# Antibody variants against a YkgJ family cysteine cluster protein

The target, a YkgJ family cysteine cluster protein: MNRSIHAVDIDRPDTWTRYRPGLCDSCVANCCTMPVEVKLADLVRLTLVDPFEAEHEAPKQIAKRLSKAGLIDHFNFKHEIFTLARRASGDCRFLDAATRRCTVYEQRPSTCRKHPQVGPRPGHCPYGARPRSA

The starting antibody Fv, numbered sequentially along each chain: VH: QVQLVQSGAEVKKPGASVKVSCKGSGYSFKYGYVHWVRQAPGQRLEWIGEIFAYDSDTYYNQKFKGRVTLTVDISASTAYMELSSLRSEDTAVYYCARLDVPGILTRAFDVWGQGTLVTVSS VL: DVVMTQSPLSLPVTPGEPASISCRSSQSLVGLLGVTNLNWYLQKPGQSPQLLIYGVSDRASGVPDRFSGSGSGTDFTLKISRVEAEDVGVYYCMQATYLPYTFGQGTKVEIK

In silico complex, binder last:
């Protein structure tokens, strides 16, 4: 095991790193292994749901279609919250497996935009340094 | 019957600002993107940026970042593009466009405004 | 930024004959879930651009079936099976897979 004395653990927010601008550039995107809950407008921003569908279809029918397409893992009917699908690895479907960069970064949901100002430990994130390649 | 109707032509001096409006009708404005594209005389189309009406989230082409501001007024179904510190090379027709076509992750400008000529001259 | 390159830049045609326009991108336009956002627009003289083809090969509403799109990855083609007088104008390809969205230089189609 290559854990240091001060190792970041995604399940222990007290181990998380203080966020600073540019930190994500050197990060392996550990935050993209956390569940991402989104609203309907986020799905429209991502172009997963078109505006006519958002205006006129019942959210439960939208969720059924998206679940069948493998794009969400869960729909909370009471609160109308969609949970984005993750791969078997635990990674978000929108994370590029090779580069570990978000393929929809500029259009990411509100949840991802607010992280880490909003989250289990505000101002801190589960930073993981990319391996140095030589 | 989807329409985007833009404000009229503008003549400006260098260093001024211009604000072009784009009123949408016949569709769900609040769930839509509005994109802005310009075309200088005899030149190709050039993408300026986008705004998602629901939360006013924007992304600007870096060429214009710092000089362009996109806003929306959802209650008026209207988007605005403001370009500041105008130069003669900003003389162009400015278009707004809607991004809405069938298909998951499919993106195209299906409806365009009529265009607004902005002329910058001393 | 993704560079879009069209050829030819000028295409004089005889009515009733086919026309073909090439568009090449500086990188693959295959995005998430295999979706390729390569679009074609026509700008007729004095008009706004209008959508012809989206997603490589899907015709927009109201576009005649003489227009077809094809290609993959970095190489794309718009074909007009029989050019009509109303088809004159400038044709642009555009990619919308990556921000910023970028257009080709345009291909001016005119009747010979």
């Amino acid at each position: 095991m290559n854990r240091s004395i001060h190792a970041v653990d995604i399940d222990r927010p007290d181990t998380w790193t203080r966020y600073r601008p540019g930190l994500c550039d050197s990060c392996v995107a550990n935050c993209c292994t956390m569940p991402v809950e989104v609203k309907l407008a986020d799905l429209v921003r991502l172009t997963l749901v078109d505006p006519f569908e958002a205006e006129h279809e019942a959210p439960k029918q939208i969720a059924k279609r998206l679940s069948k397409a493998g794009l969400i893992d869960h729909f909370n009917f009471k609160h109308e919250i969609f949970t984005l699908a993750r791969r078997a690895s635990g990674d978000c479907r929108f994370l590029d497996a090779a580069t570990r960069r978000c393929t929809v970064y500029e259009q990411r949901p509100s949840t991802c935009r607010k992280h880490p100002q909003v989250g289990p430990r505000p101002g801190h994130c589960p930073y993981g340094a990319r391996p140095r390649s030589a | 019957q989807v329409q985007l109707v833009q404000s009229g032509a503008e003549v400006k001096k260098p260093g001024a600002s211009v604000k072009v409006s784009c009123k949408g009708s016949g569709y769900s404005f609040k769930y839509g993107y509005v994109h802005w594209v310009r075309q200088a005389p005899g030149q190709r189309l050039e993408w300026i940026g986008e705004i998602f009406a629901y939360d006013s989230d924007t992304y600007y082409n870096q060429k214009f970042k710092g000089r362009v501001t996109l806003t929306v007024d959802i209650s008026a179904s209207t988007a605005y593009m403001e370009l500041s510190s105008l130069r003669s090379e900003d003389t162009a027709v400015y278009y707004c466009a809607r991004l809405d076509v069938p298909g998951i992750l499919t993106r195209a400008f299906d409806v365009w405004g009529q265009g607004t000529l902005v002329t910058v001259s001393s | 930024d993704v560079v879009m390159t069209q050829s030819p830049l000028s295409l004089p045609v005889t009515p009733g004959e086919p026309a073909s326009i090439s568009c090449r991108s500086s990188q693959s336009l295959v995005g998430l879930l295999g979706v390729t956002n390569l679009n074609w627009y026509l700008q007729k003289p004095g008009q706004s651009p209008q959508l012809l083809i989206y997603g490589v090969s899907d015709r927009a509403s109201g576009v005649p079936d003489r227009f077809s799109g094809s290609g993959s990855g970095t190489d794309f083609t718009l074909k007009i099976s029989r050019v009509e007088a109303e088809d004159v104008g400038v044709y642009y390809c555009m990619q919308a897979t990556y921000l910023p969205y970028t257009f080709g230089q345009g291909t001016k189609v005119e009747i010979k």

All structures and outcomes described here were predicted by computer, and none was tested experimentally.

## 1. Light L99F

Light L99, in CDR-L3, rested against target E106. Replacing it with phenylalanine gave a poorer predicted binder than the starting design, which remained the baseline. The variant could not be placed reliably on the target, so its contacts were unknown. A rigid aromatic ring may have been too bulky for the space that leucine occupied.

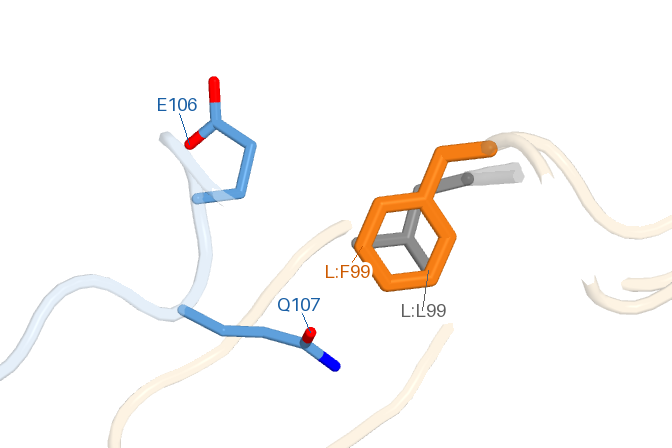
Light L99F beside target E106 and Q107, with the old side chain in gray, the new one in orange and target residues in blue. Each close-up shows one of several predicted models, with close polar atoms joined by dashes; the text follows the consensus of the predictions, so the two can differ.

## 2. Heavy Y54R

Heavy Y54, in CDR-H2, lay against A41 in a target helix. Arginine here was predicted to be deleterious and was not kept. No dependable model of the complex emerged, but a flexible, charged side chain would plausibly cover an alanine methyl group less well than a flat ring.

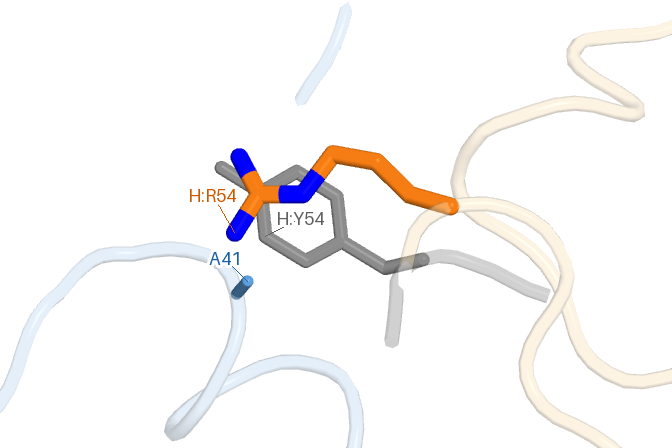
Heavy Y54R near target A41, with the variant superimposed on the baseline's pose.

## 3. Heavy A108I

Heavy A108, in CDR-H3, had no consistent contact with the target. The isoleucine variant was a far better predicted binder and became the baseline.

Isoleucine made no lasting contact either, but the interface changed elsewhere. Heavy V101 now packed against target T47 and D50, and light L33 against target L71, while heavy F52 lost target A41 and heavy D100 lost target P51. The benefit was probably indirect: a larger, branched side chain may have braced CDR-H3 in a shape that suited the target.

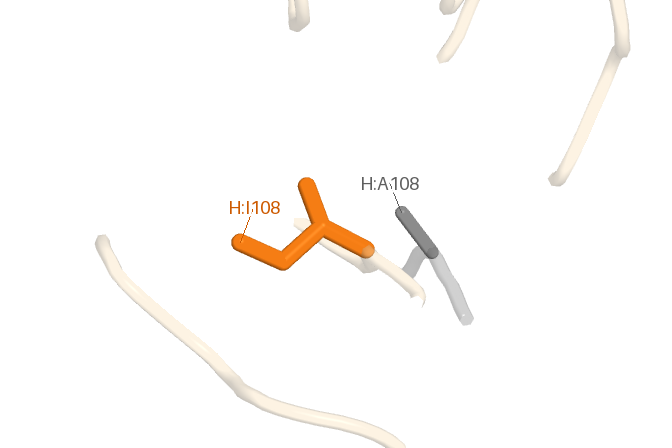
Heavy A108I, with no target residue near enough to be drawn.

## 4. Light L32Y

Light L32, in CDR-L1, touched F94 in a target loop. Tyrosine made the antibody a poorer predicted binder, so leucine stayed.

The new ring packed against target R93 and F94, and the tyrosine formed hydrogen bonds to R93, including its backbone. However, neighboring light L33 lost target L71. That hydrophobic contact may have been worth more than the new hydrogen bonds, which must compete with water.

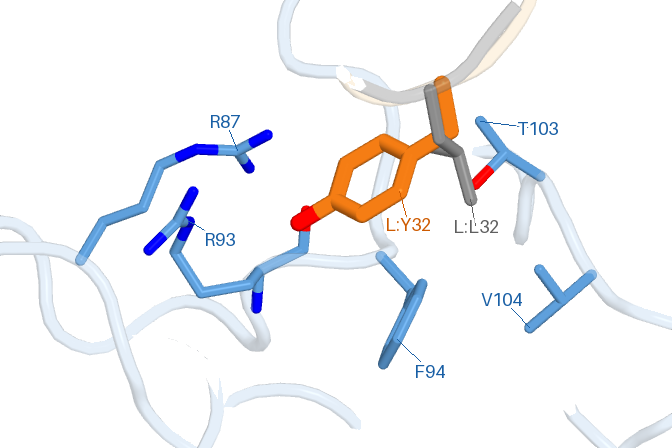
Light L32Y with target R87, R93, F94, T103 and V104.

## 5. Heavy Y33E

Heavy Y33, in CDR-H1, packed against target R45 and hydrogen-bonded to its backbone. The mutation to glutamate was predicted to be deleterious, and the baseline stood.

Heavy E33 and heavy E50 both formed salt bridges with target R45, while heavy D55 lost its own. Heavy F52 regained target A41, and heavy S28 lost target P51. Adding another acid near an arginine already supplied with partners probably did not repay the loss of tyrosine's nonpolar bulk.

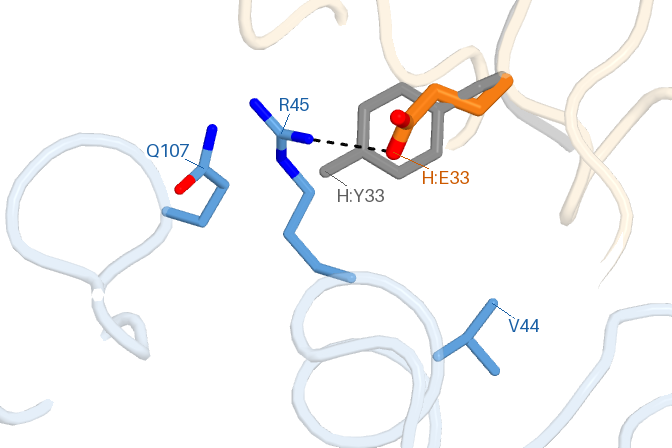
Heavy Y33E with target V44, R45 and Q107.

## 6. Heavy Y33L

The same tyrosine, with its packing and backbone hydrogen bond at target R45, was next changed to leucine. This mutation was predicted to be beneficial and joined heavy A108I in the baseline.

Leucine only grazed target V44 and P51. Around it, heavy E50 replaced heavy D55 as a salt-bridge partner of target R45, heavy F52 regained target A41, and heavy V101 reached target V49. Heavy S28 stopped packing against target P51 and E55. Glutamate had produced the same exchange of partners, so that alone could not explain the gain. More likely, a medium-sized hydrophobic residue let the surrounding loops settle without burying a charge.

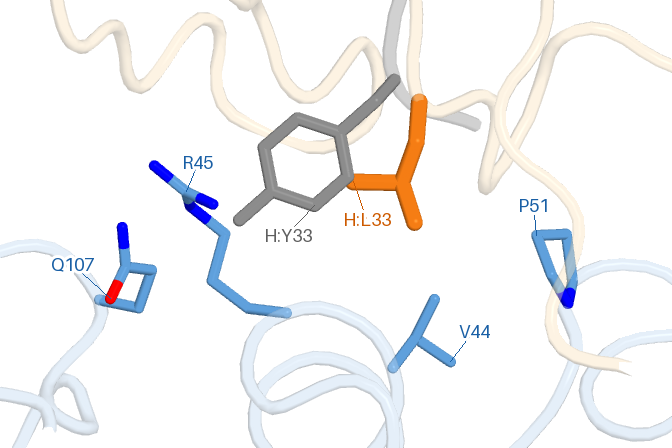
Heavy Y33L with target V44, R45, P51 and Q107.

## 7. Heavy F52N

Heavy F52, in CDR-H2, covered A41, V44 and R45 along a target helix. With asparagine there, the antibody was a far poorer predicted binder, and the mutation was dropped.

Asparagine merely brushed target A41 and R45. Heavy D55 took over the salt bridge to R45 from heavy E50, heavy Y31 gained target L40, and heavy I104 lost target L66. This helix face seemed to need a broad nonpolar cover, which a small amide could not provide.

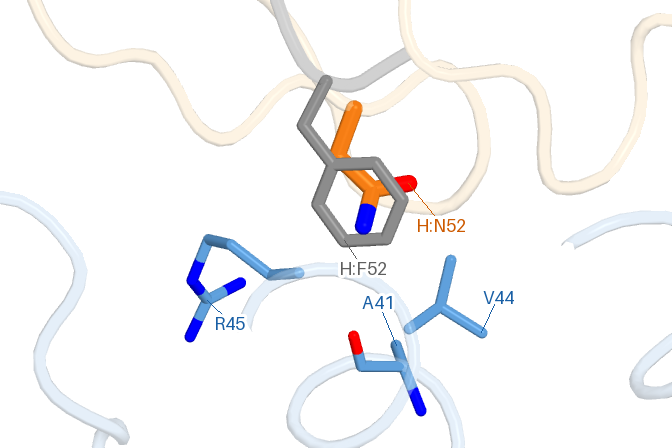
Heavy F52N with target A41, V44 and R45.

## 8. Heavy D100K

Heavy D100, in CDR-H3, sat close to target D50, another negative charge. Reversing its charge with lysine was predicted to be neutral, leaving the baseline unchanged. Lysine packed against target D50 and formed a salt bridge with it. The cost of ordering and partly desolvating a long side chain may have cancelled the attraction.

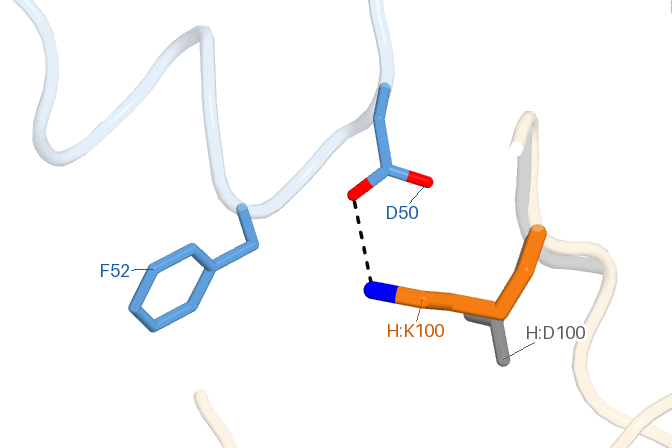
Heavy D100K with target D50 and target F52.

## 9. Heavy D100E

Changing heavy D100 to glutamate lengthened the acid facing target D50. Predicted binding was about the same, and aspartate was retained. The like charges were still close together. Taken with the lysine variant, this suggested that charge mattered little here, perhaps because water screened it.

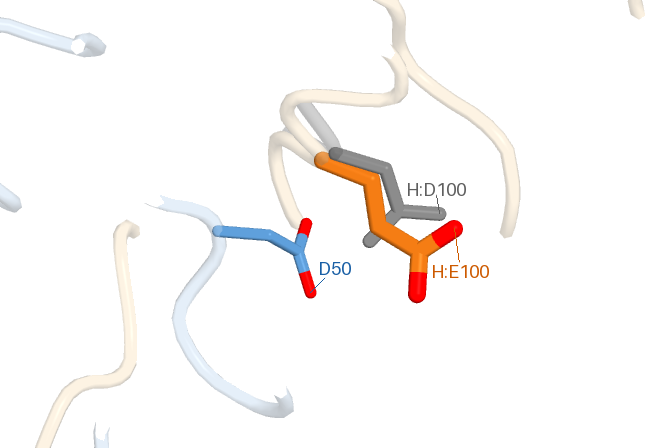
Heavy D100E with target D50.

## 10. Heavy D57E

Heavy D57, in CDR-H2, formed salt bridges with target R45 and R113. The glutamate variant was neither a better nor a poorer predicted binder and was not adopted. The longer side chain made only glancing contact with these arginines. The contacts did not explain why losing the bridges cost so little, although a nearby negative charge may have sufficed.

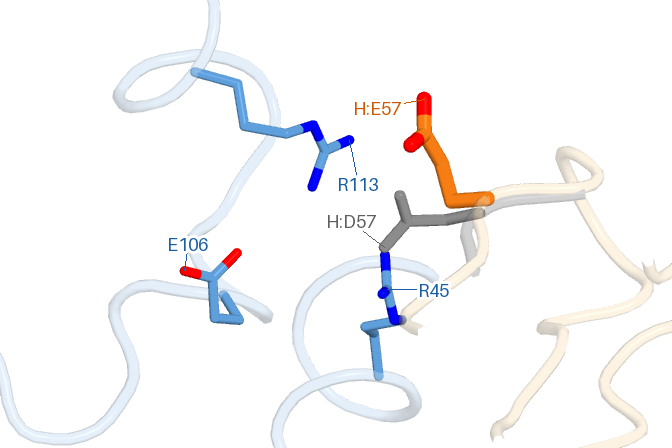
Heavy D57E with target R45, E106 and R113.

## 11. Heavy L99W

Heavy L99, in CDR-H3, lightly touched target T47 and P51. Tryptophan was predicted to be deleterious and was set aside.

Its ring packed against target V44 and T47. Meanwhile, hydrogen bonds from heavy E50 to target Q107 and from the heavy V101 backbone to target D50 disappeared, as did the contact of heavy I104 with target L66. The large ring may have improved its own packing by displacing its neighbors.

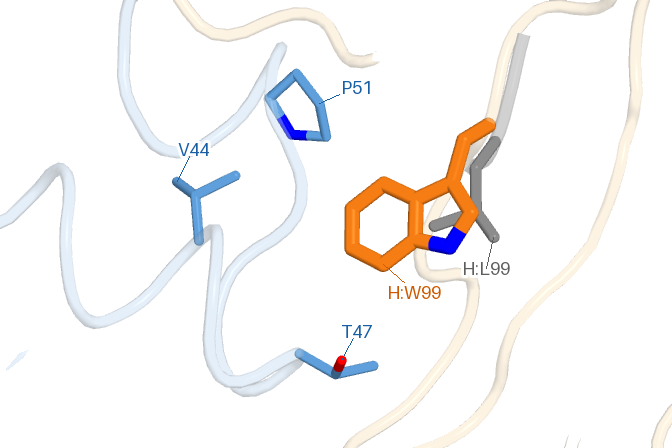
Heavy L99W with target V44, T47 and P51.

## 12. Heavy L33A

Heavy L33, which just reached target V44 and P51, was shortened to alanine. The result was a far poorer predicted binder, so leucine was kept.

Alanine had no stable contact with the target. Heavy S28 gained packing against target E55, but heavy E50 lost its hydrogen bond to target Q107, and heavy V101 lost both target V49 and its backbone hydrogen bond to target D50. Leucine's bulk probably supported these neighbors, despite its own slight contact.

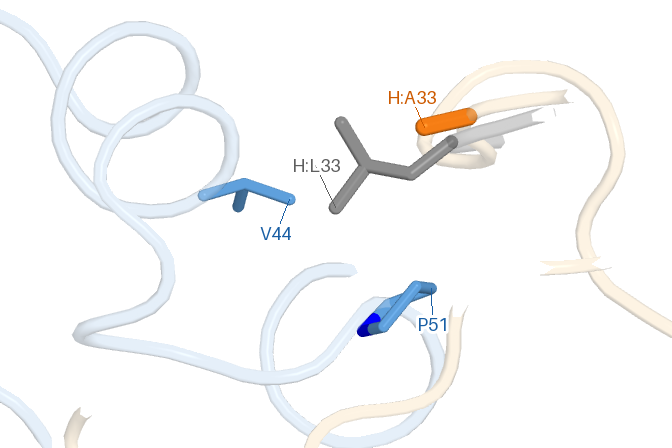
Heavy L33A with target V44 and P51.

## 13. Heavy S28G

Heavy S28, in CDR-H1, hydrogen-bonded to E55 in a target helix. Removing its side chain was predicted to be neutral, and the baseline kept serine. Glycine scarcely touched target E55. The hydrogen bond was presumably one that water could replace at little cost.

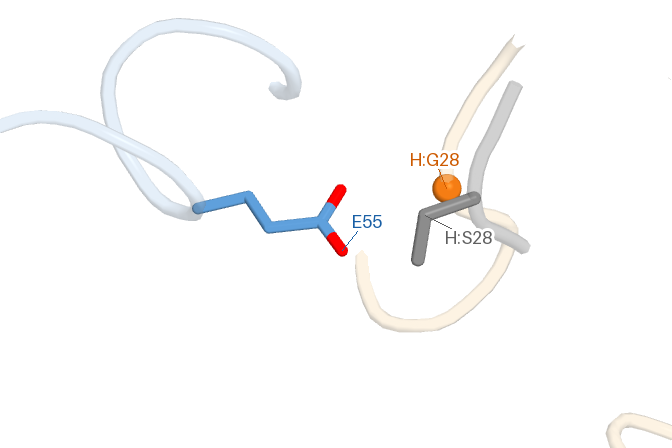
Heavy S28G with target E55.

## 14. Heavy L33V

Heavy L33, in faint contact with target V44 and P51, was changed to valine. This gave a poorer predicted binder and was not carried forward.

Valine made no persistent target contact. Heavy Y31 lost target V44, and heavy E50 lost its links to target R45 and Q107, while heavy D55 paired with R45 again. Valine is hydrophobic but shorter than leucine and branched nearer the backbone, so reach and shape appeared to matter too.

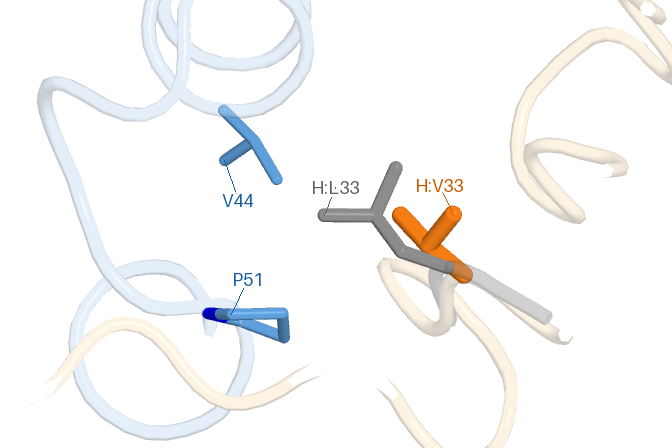
Heavy L33V with target V44 and P51.

## 15. Heavy V101N

Heavy V101, in CDR-H3, packed against target loop residues T47, V49 and D50, and its backbone hydrogen-bonded to D50. Asparagine was predicted to be deleterious, and valine remained.

Asparagine still touched target T47 and D50 and hydrogen-bonded to the T47 backbone, but the V49 contact and the bond to D50 were gone. Heavy I104 lost target L66, light L33 lost target L71, and heavy R107 lost its hydrogen bond to target T47. Satisfying the amide may have shifted CDR-H3 away from its hydrophobic contacts.

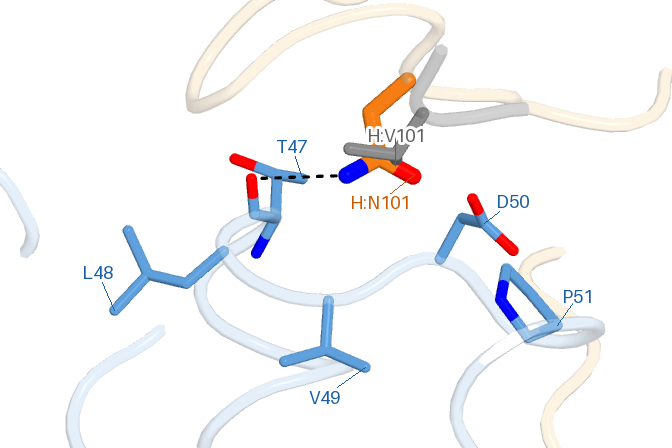
Heavy V101N with target T47, L48, V49, D50 and P51.

## 16. Heavy R107N

Heavy R107, in CDR-H3, lay against target T47 and hydrogen-bonded to it. Substituting asparagine produced a far poorer predicted binder, and the baseline held.

Asparagine preserved both interactions, so direct contacts did not explain the drop. Elsewhere, heavy E50 lost target Q107, heavy V101 lost target V49, heavy I104 exchanged target L66 for L48, and heavy S28 gained packing against target E55. Arginine's length or charge may have helped organize the antibody's loops.

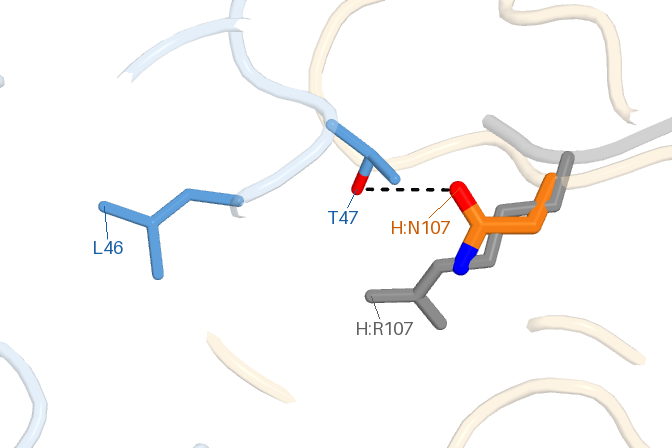
Heavy R107N with target L46 and T47.

## The final design

The best design carried heavy Y33L/A108I. It was a far better predicted binder than the start, and its interface was modelled with confidence.

Final sequence: VH: QVQLVQSGAEVKKPGASVKVSCKGSGYSFKYGLVHWVRQAPGQRLEWIGEIFAYDSDTYYNQKFKGRVTLTVDISASTAYMELSSLRSEDTAVYYCARLDVPGILTRIFDVWGQGTLVTVSS VL: DVVMTQSPLSLPVTPGEPASISCRSSQSLVGLLGVTNLNWYLQKPGQSPQLLIYGVSDRASGVPDRFSGSGSGTDFTLKISRVEAEDVGVYYCMQATYLPYTFGQGTKVEIK

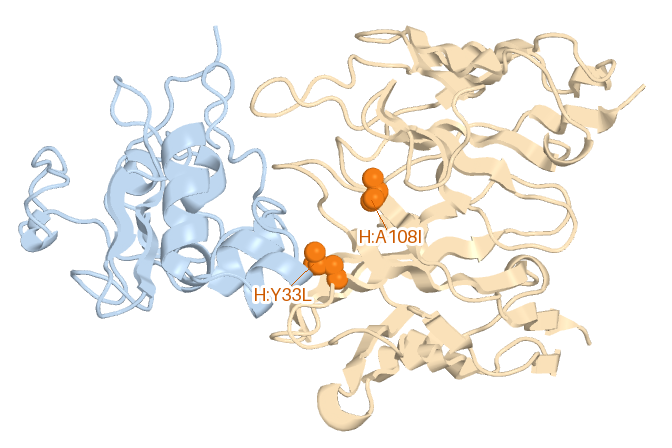
The final complex, with the target in pale blue, the antibody in pale orange and the heavy Y33L/A108I side chains as orange spheres.

## What the target wanted from a binder

The predictions favored aromatic cover for the helical surface around target A41 and V44, supplied by heavy Y31, F52 and Y54. They also favored nonpolar packing along target T47 to D50, where heavy V101 and L105 added backbone hydrogen bonds. Heavy I104 and light L32 and L33 extended the hydrophobic contact to target L66, L71 and F94, while heavy E50 and D57 supplied acids for target R45.

Residues that seemed to shape the loops mattered greatly: the predictions preferred isoleucine at heavy 108, leucine at heavy 33 and arginine at heavy 107. They were indifferent to the mutations tried at heavy 28, 57 and 100.

They disfavored shrinking or charging heavy 33, putting asparagine at heavy 52, 101 or 107 or arginine at heavy 54, and replacing leucine with aromatics at light 32, light 99 or heavy 99. In these models, a new local contact was a poor trade when it unsettled the packing around it.